# Side-chain changes in a nanobody directed at ribosomal protein uS8

The surface covered by the nanobody combined several strands with neighbouring loops, placing leucine and aromatic side chains beside polar amides and exposed backbone. It belonged to the target, the bacterial small ribosomal subunit protein uS8.

Target sequence: MSMSDPIADMLTRIRNASSAKHEKVLMPGSKVKENLAKILEKEGFIAGYRMSDAADRPGSVLEVTLKYSPTRQAAINGIQRVSKPGLRVYRRADAIPRVLGGLGVAVLSTSKGLMTDREARKAHMGGEVICYVW

Starting binder sequence: EVQLLESGGGEVQPGGSLRLSCAASGFTISSVFMSWYRQAPGKQREWVSHIDVNGKIYYAESVKGRFTISRDNAKNTLYLQMSSLRAEDTAVYYCARYLLSRPEQADVWGQGTLVTVKP

This is the structural model for those sequences.
């Protein structure tokens, strides 16, 4: 089946695996997904990630290691796709949203790549709002 | 109609305690994210605490250990128990609601209640 929104697929896989308390989640890999996983790791929402080649097909596999507290509460409380292929969402530098007053993050795609709302505001850059994570 | 009404503000000495209340009407307080914010004179409004639908609680570092958020679902009321108050806690305190689908913006705010910590 052809994937019309690979980022939405990634976020849904992460949400479902987190709700089910799985330790890891696999998905088809890409550079955009790898860069998003890097931000999630840096912000403390996942424990890590790894890219590898698929042995039995073309392409790569992204493995995300999910993060839980000692009481088994997921580090990701919510994750939401914002900009979609059918309805793109852009924000200027002065209108970048804050997620739960700053408790969460927004991930933006800018001319300098994917970055958090905090990084984008500091750089005075707007962009496409990819997702919210909290 | 959806409304939030704060109360319990007042003057208190340093080291004192106050309990703020936020009565909610028009919705069920346990079905949404509820928050406390504050705004000191001349400063931007800042986040103080959240409680989510599952009862998970978050605090700003500046108030952790001194403030306790809670809710009473039977009274549909959010609380902020403040202790060990300091001069820098002087502010108008607001409660706010976030819908689960819109974490980027609180959609309802109360009118605020003034807390003054006198030297």
């Amino acid at each position: 089946m052809s994937m019309s929104d690979p980022i939405a697929d990634m976020l849904t896989r992460i949400r479902n695996a987190s709700s089910a308390k799985h330790e890891k989640v696999l998905m088809p890999g890409s550079k955009v997904k790898e860069n998003l996983a890097k931000i999630l790791e840096k912000e403390g929402f996942i424990a890590g990630y790894r890219m590898s080649d698929a042995a039995d097909r073309p392409g790569s596999v992204l493995e995300v290691t999910l993060k839980y507290s000692p009481t088994r509460q997921a580090a990701i409380n919510g994750i939401q796709r914002v900009s979609k292929p059918g309805l793109r969402v852009y924000r200027r530098a002065d209108a970048i949203p804050r997620v739960l007053g700053g408790l969460g993050v927004a991930v933006l795609s800018t001319s300098k790549g994917l970055m958090t709302d905090r990084e984008a505001r500091k750089a005075h850059m707007g962009g496409e709002v990819i997702c919210y994570v909290w | 109609e959806v409304q939030l009404l704060e109360s319990g503000g007042g003057e208190v000495q340093p080291g004192g305690s106050l309990r703020l209340s936020c009565a909610a009407s028009g919705f069920t307080i346990s079905s949404v994210f509820m928050s406390w914010y504050r705004q000191a004179p001349g400063k931007q409004r800042e986040w103080v605490s959240h409680i989510d639908v599952n009862g998970k609680i978050y605090y700003a570092e500046s108030v952790k250990g001194r403030f306790t958020i809670s809710r009473d679902n039977a009274k549909n009321t959010l609380y902020l128990q403040m202790s060990s108050l300091r001069a820098e806690d002087t502010a108008v305190y607001y409660c706010a609601r976030y819908l689960l689908s819109r974490p980027e913006q609180a959609d309802v705010w109360g009118q605020g209640t003034l807390v003054t910590v006198k030297p």

All structures, and all judgements of whether a change strengthened, weakened or preserved binding, came from computation rather than measurement. Each round made changes to the binder that was then the running best.

## Round 1: S101R

S101R replaced a CDR3 serine whose backbone hydrogen-bonded to target Q80. Probably, it left the binder binding far less tightly. No reliable complex emerged, perhaps because the long, charged arginine could not be accommodated. The starting design remained the running best.

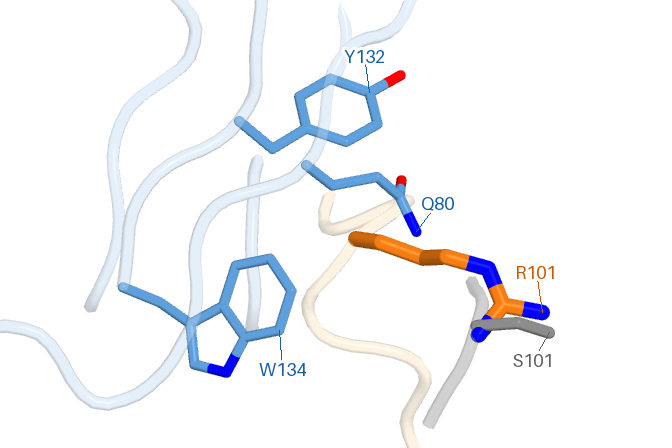
S101R overlaid on the earlier pose near target Q80, Y132 and W134, with the old side chain gray, the new orange and target residues blue. These views use one predicted model apiece and draw its polar contacts as dashes; the text follows the consensus of the predictions, so the two can differ.

## Round 2: Y58L, S101G and E104G

Binder Y58, in CDR2, hydrogen-bonded to target N77 and lay against L103; in CDR3, S101 bonded to target Q80 and E104 contacted target P97 and Y132. The binder with Y58L, S101G and E104G was expected to bind far less avidly than the running best. Its placement was uncertain. Lost packing or a looser CDR3 could have been responsible.

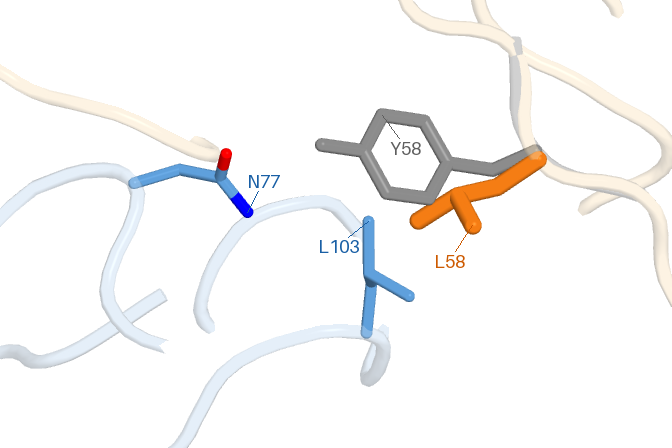
Y58L overlaid on the earlier pose beside target N77 and L103.

## Round 3: F33Y, S101F and E104R

F33Y added a hydroxyl to a CDR1 ring resting on target L100 and W134, while S101F and E104R altered the residues meeting target Q80, P97 and Y132. The variant's predicted affinity decreased sharply. No convincing pose was found, and added bulk could not be separated from charge reversal as the cause.

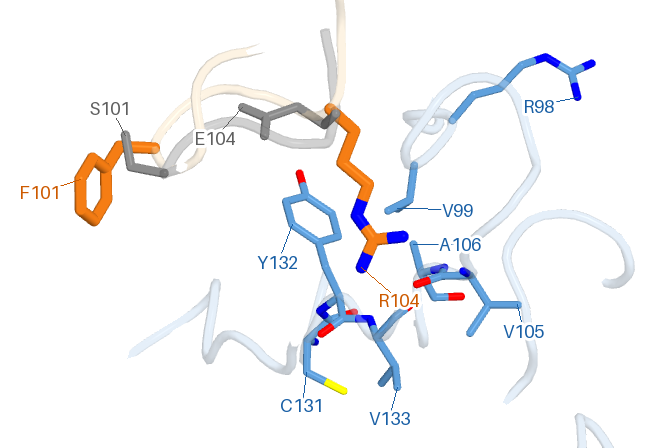
E104R and S101F overlaid on the earlier pose near target R98, V99 and Y132.

## Round 4: Y58W

Y58W enlarged the ring that hydrogen-bonded to target N77 and contacted L103. The change probably left the binder binding more tightly, and it entered the running best. Tryptophan lost the hydrogen bond but packed against both residues, and binder K56 gained packing on target N77. Broader contact apparently outweighed the missing bond.

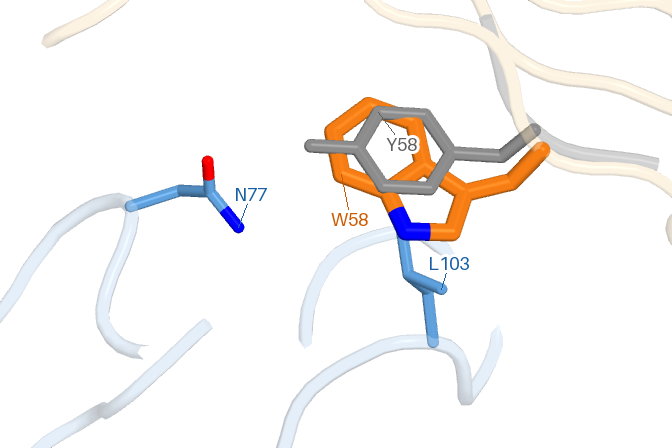
Y58W beside target N77 and L103.

## Round 5: D52F

D52F replaced a CDR2 aspartate that had no persistent target contact. This binder was expected to bind less avidly than the running best and was set aside. The phenylalanine reached target N77, L100, L103 and W134, but binder W58 lost its contact with N77, suggesting that the large rings competed for space.

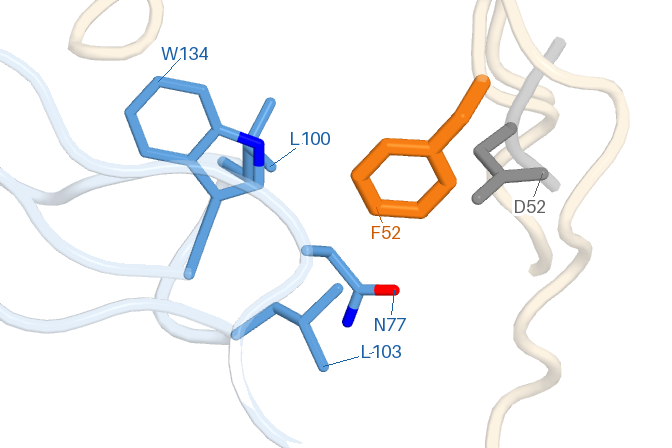
D52F among target N77, L100, L103 and W134.

## Round 6: P103N

P103N removed a CDR3 proline that nestled against target V99, L100, Y132 and W134 and shared a backbone hydrogen bond with that leucine. Predicted affinity decreased greatly. The variant could not be placed reliably. Proline plausibly supplied both a nonpolar surface and a restrained backbone, neither of which asparagine offers.

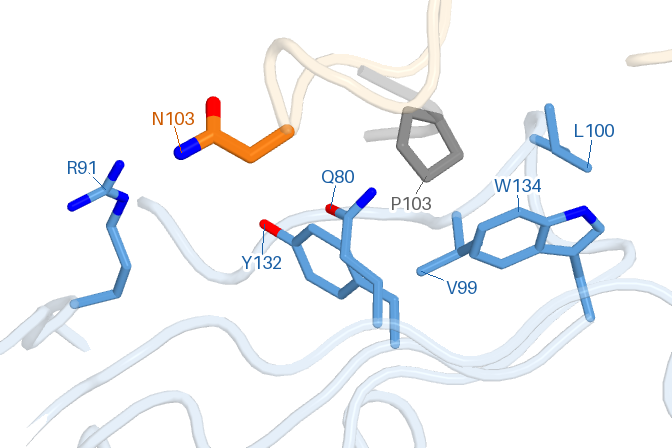
P103N overlaid on the earlier pose near target V99, L100, Y132 and W134.

## Round 7: Y98V, L100V and P103G

In CDR3, Y98 contacted target L100 and hydrogen-bonded to the target G101 backbone, the binder's own L100 grazed target Q80, and P103 occupied the nonpolar patch. Probably, Y98V, L100V and P103G together left binding far weaker. No dependable pose remained. Losing the proline may have sufficed, although no change was isolated.

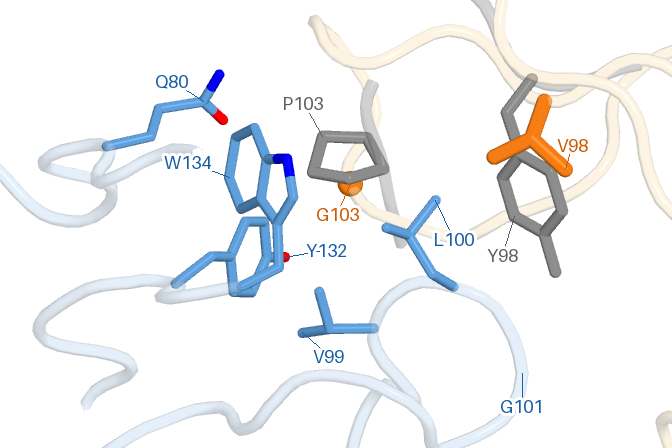
P103G and Y98V overlaid on the earlier pose near target L100, G101 and W134.

## Round 8: L100T, S101D and P103E

L100T and S101D altered the two residues beside target Q80, and P103E replaced the proline against target Y132 and W134. This binder was expected to bind far less avidly than the running best. Its position was unresolved; pressing a carboxylate against nonpolar surface was one possible cost.

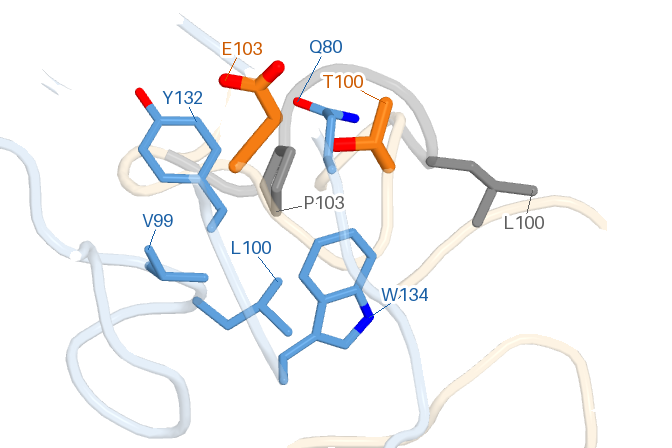
P103E and L100T overlaid on the earlier pose near target Q80, Y132 and W134.

## Round 9: L100A

L100A shortened the binder leucine that only brushed target Q80. The variant's predicted affinity increased, and the change joined Y58W in the running best. Alanine made no lasting contact, but framework Y37 gained packing and a hydrogen bond to the target G101 backbone, while framework W47 met target L103. Removing bulk may have let the framework settle closer.

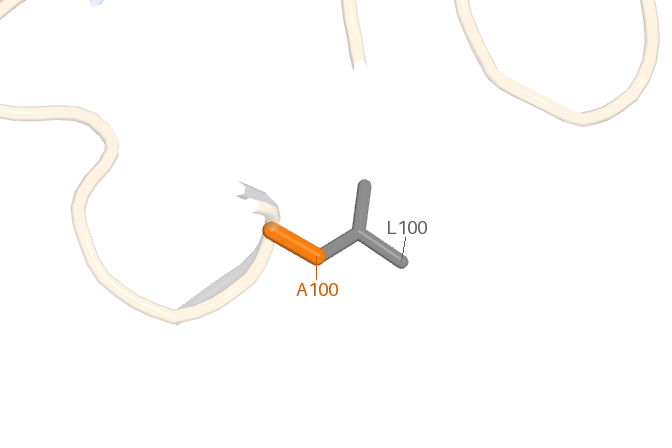
L100A, with no target residue near enough to be drawn.

## Round 10: F33I, D52F and W58Y

F33I removed the ring on target L100 and W134, D52F again replaced the unengaged aspartate, and W58Y restored tyrosine beside target N77 and L103. Together they probably left the binder binding more tightly, and all three were carried forward.

Binder F52 contacted target N77, L100, L103 and W134, whereas binder I33 only skimmed target L100. Binder Y58 regained its bond to target N77, and binder K56 shifted its packing to target Q73. Binder Y98 lost its hydrogen bond, and E104 its contact with target P97. Given round 5, smaller neighbours may have made room for F52, though no single change could be credited.

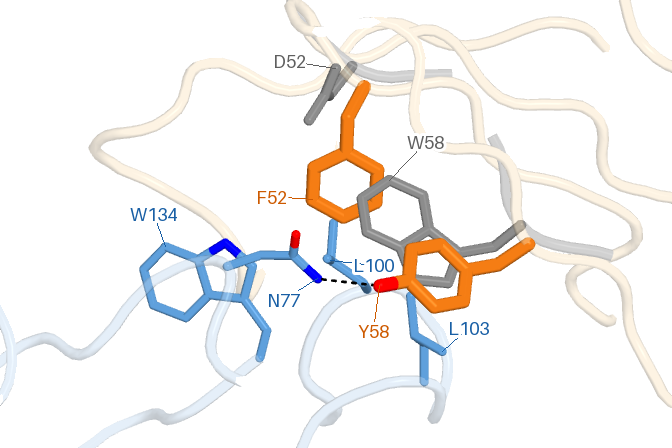
D52F and W58Y beside target N77, L100, L103 and W134.

## Round 11: K56Y, Y58N and E104W

Binder K56, in CDR2, touched target Q73 and hydrogen-bonded to N77 and the A74 backbone; binder Y58 met target N77 and L103, and binder E104 met target Y132. With K56Y, Y58N and E104W, predicted affinity decreased steeply. No trustworthy complex emerged, possibly because the polar network around target N77 was disrupted.

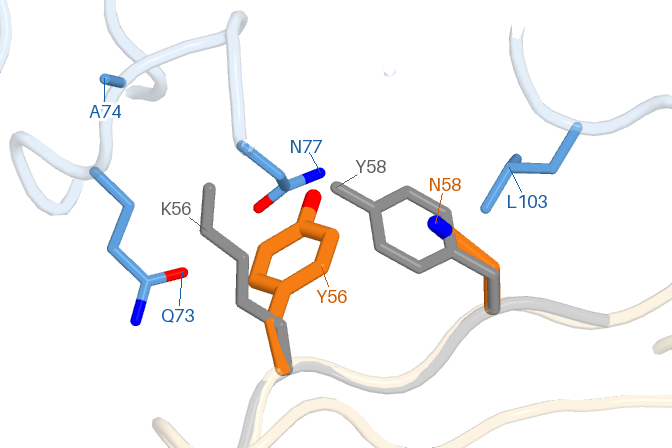
K56Y and Y58N overlaid on the earlier pose near target Q73, A74, N77 and L103.

## Round 12: S101N

S101N exchanged the serine bonded to target Q80 for a small amide. The binder probably bound about as tightly, so serine was retained. The bond survived, as suits one made by backbone, and binder Y98 recovered its bond to target G101. A modest polar group seemed to fit where arginine had not.

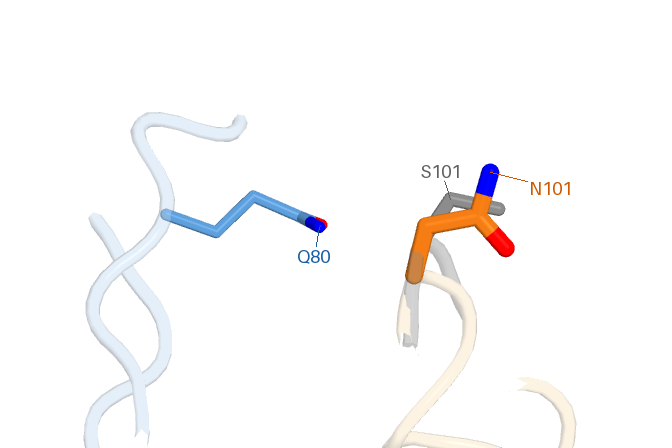
S101N beside target Q80.

## Round 13: F52Y

F52Y added a hydroxyl to the ring lying among target N77, L100, L103 and W134. This binder was expected to bind less avidly than the running best. Tyrosine lost contact with target L100 while keeping the others, suggesting that the ring shifted to accommodate a polar group in largely nonpolar surroundings.

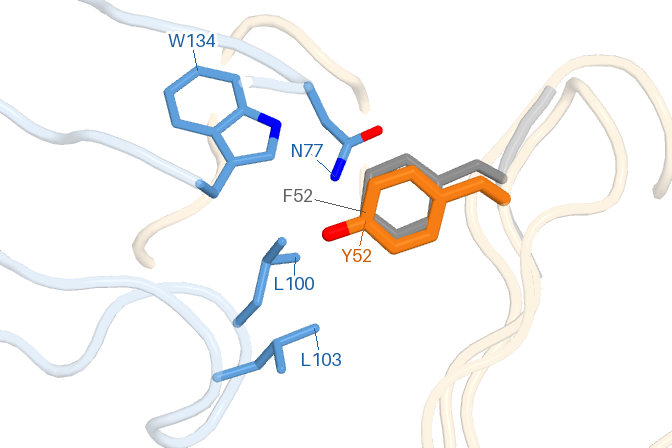
F52Y among target N77, L100, L103 and W134.

## Round 14: H50M, F52S and K56V

Binder H50, in CDR2, contacted target L100 and L103 and hydrogen-bonded to the former's backbone. H50M came with F52S, at the same leucines, and K56V, beside target Q73, A74 and N77. Predicted affinity decreased greatly. Methionine kept the packing without the bond, serine made no stable contact, and valine merely grazed target Q73. Framework contacts with target G101 also thinned, so the losses were plausibly cumulative.

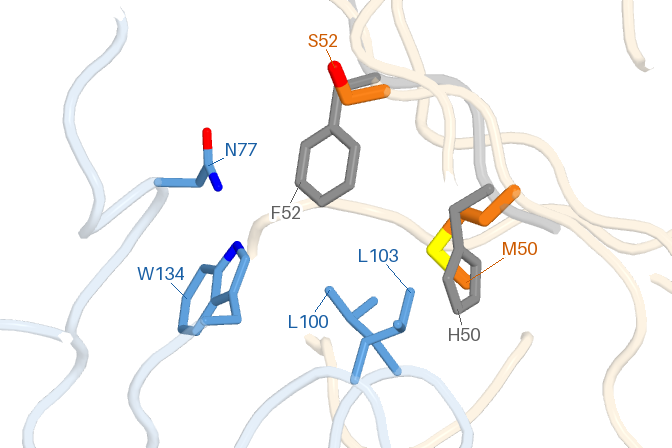
H50M and F52S near target N77, L100, L103 and W134.

## Round 15: A100M

A100M lengthened the binder alanine that lightly touched target Q80 and W134. It probably left binding about as tight, and alanine stayed. Methionine only brushed target W134. Size alone therefore did not explain round 9; an unbranched, flexible chain may have fitted more easily than leucine.

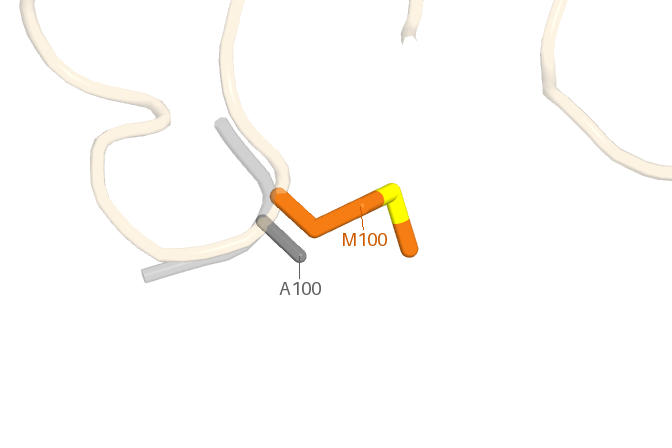
A100M, with no target residue near enough to be drawn.

## Round 16: Y58F, R102Q and E104W

Y58F removed the hydroxyl beside target N77, R102Q replaced a CDR3 arginine without steady contacts, and E104W enlarged the residue on target Y132. This binder was expected to bind less avidly than the running best. Binder F58 kept only target L103, Q102 stayed unengaged, and W104 met target Q80 and Y132. Binder S101 lost its bond to Q80 and binder P103 its contact with Y132, suggesting that tryptophan displaced the loop, though the lost N77 bond may also have mattered.

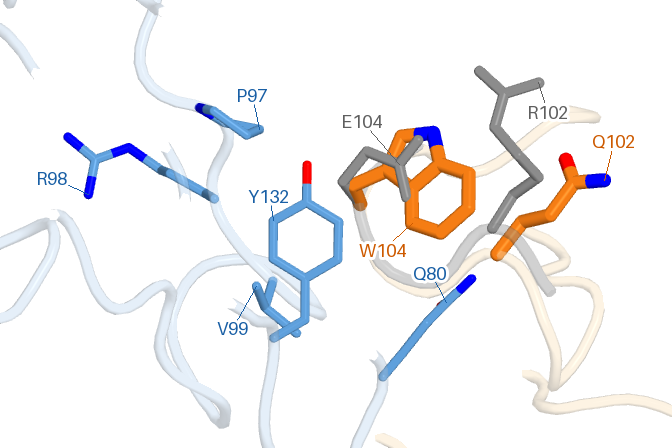
E104W and R102Q near target Q80, P97 and Y132.

## The design with F33I, D52F and L100A

The overall best design came from round 10 and was predicted to bind far better than the start, with a confidently modelled interface.

Final binder sequence: EVQLLESGGGEVQPGGSLRLSCAASGFTISSVIMSWYRQAPGKQREWVSHIFVNGKIYYAESVKGRFTISRDNAKNTLYLQMSSLRAEDTAVYYCARYLASRPEQADVWGQGTLVTVKP

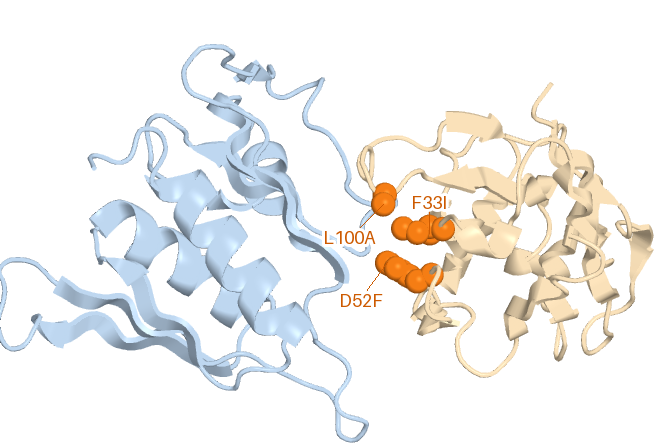
The final complex, with the target pale blue, the binder pale orange and side chains differing from the start as orange spheres.

The predictions favored covering target L100, L103 and W134 with nonpolar surface: proline at binder position 103, and phenylalanine at 52 when accompanied by I33 and Y58. Around that core, binder H50 and Y37 hydrogen-bonded to the target's loop backbone, while binder K56 and Y58 supplied polar partners for target N77. Alanine or methionine suited binder position 100, and serine or asparagine suited 101.

The predictions disfavored replacing binder P103, placing arginine at 101, adding a hydroxyl to F52, or combining F52 with both F33 and W58. Replacing binder H50, K56, Y98 or E104 also fared poorly, but was tried only alongside other changes, leaving their individual importance uncertain.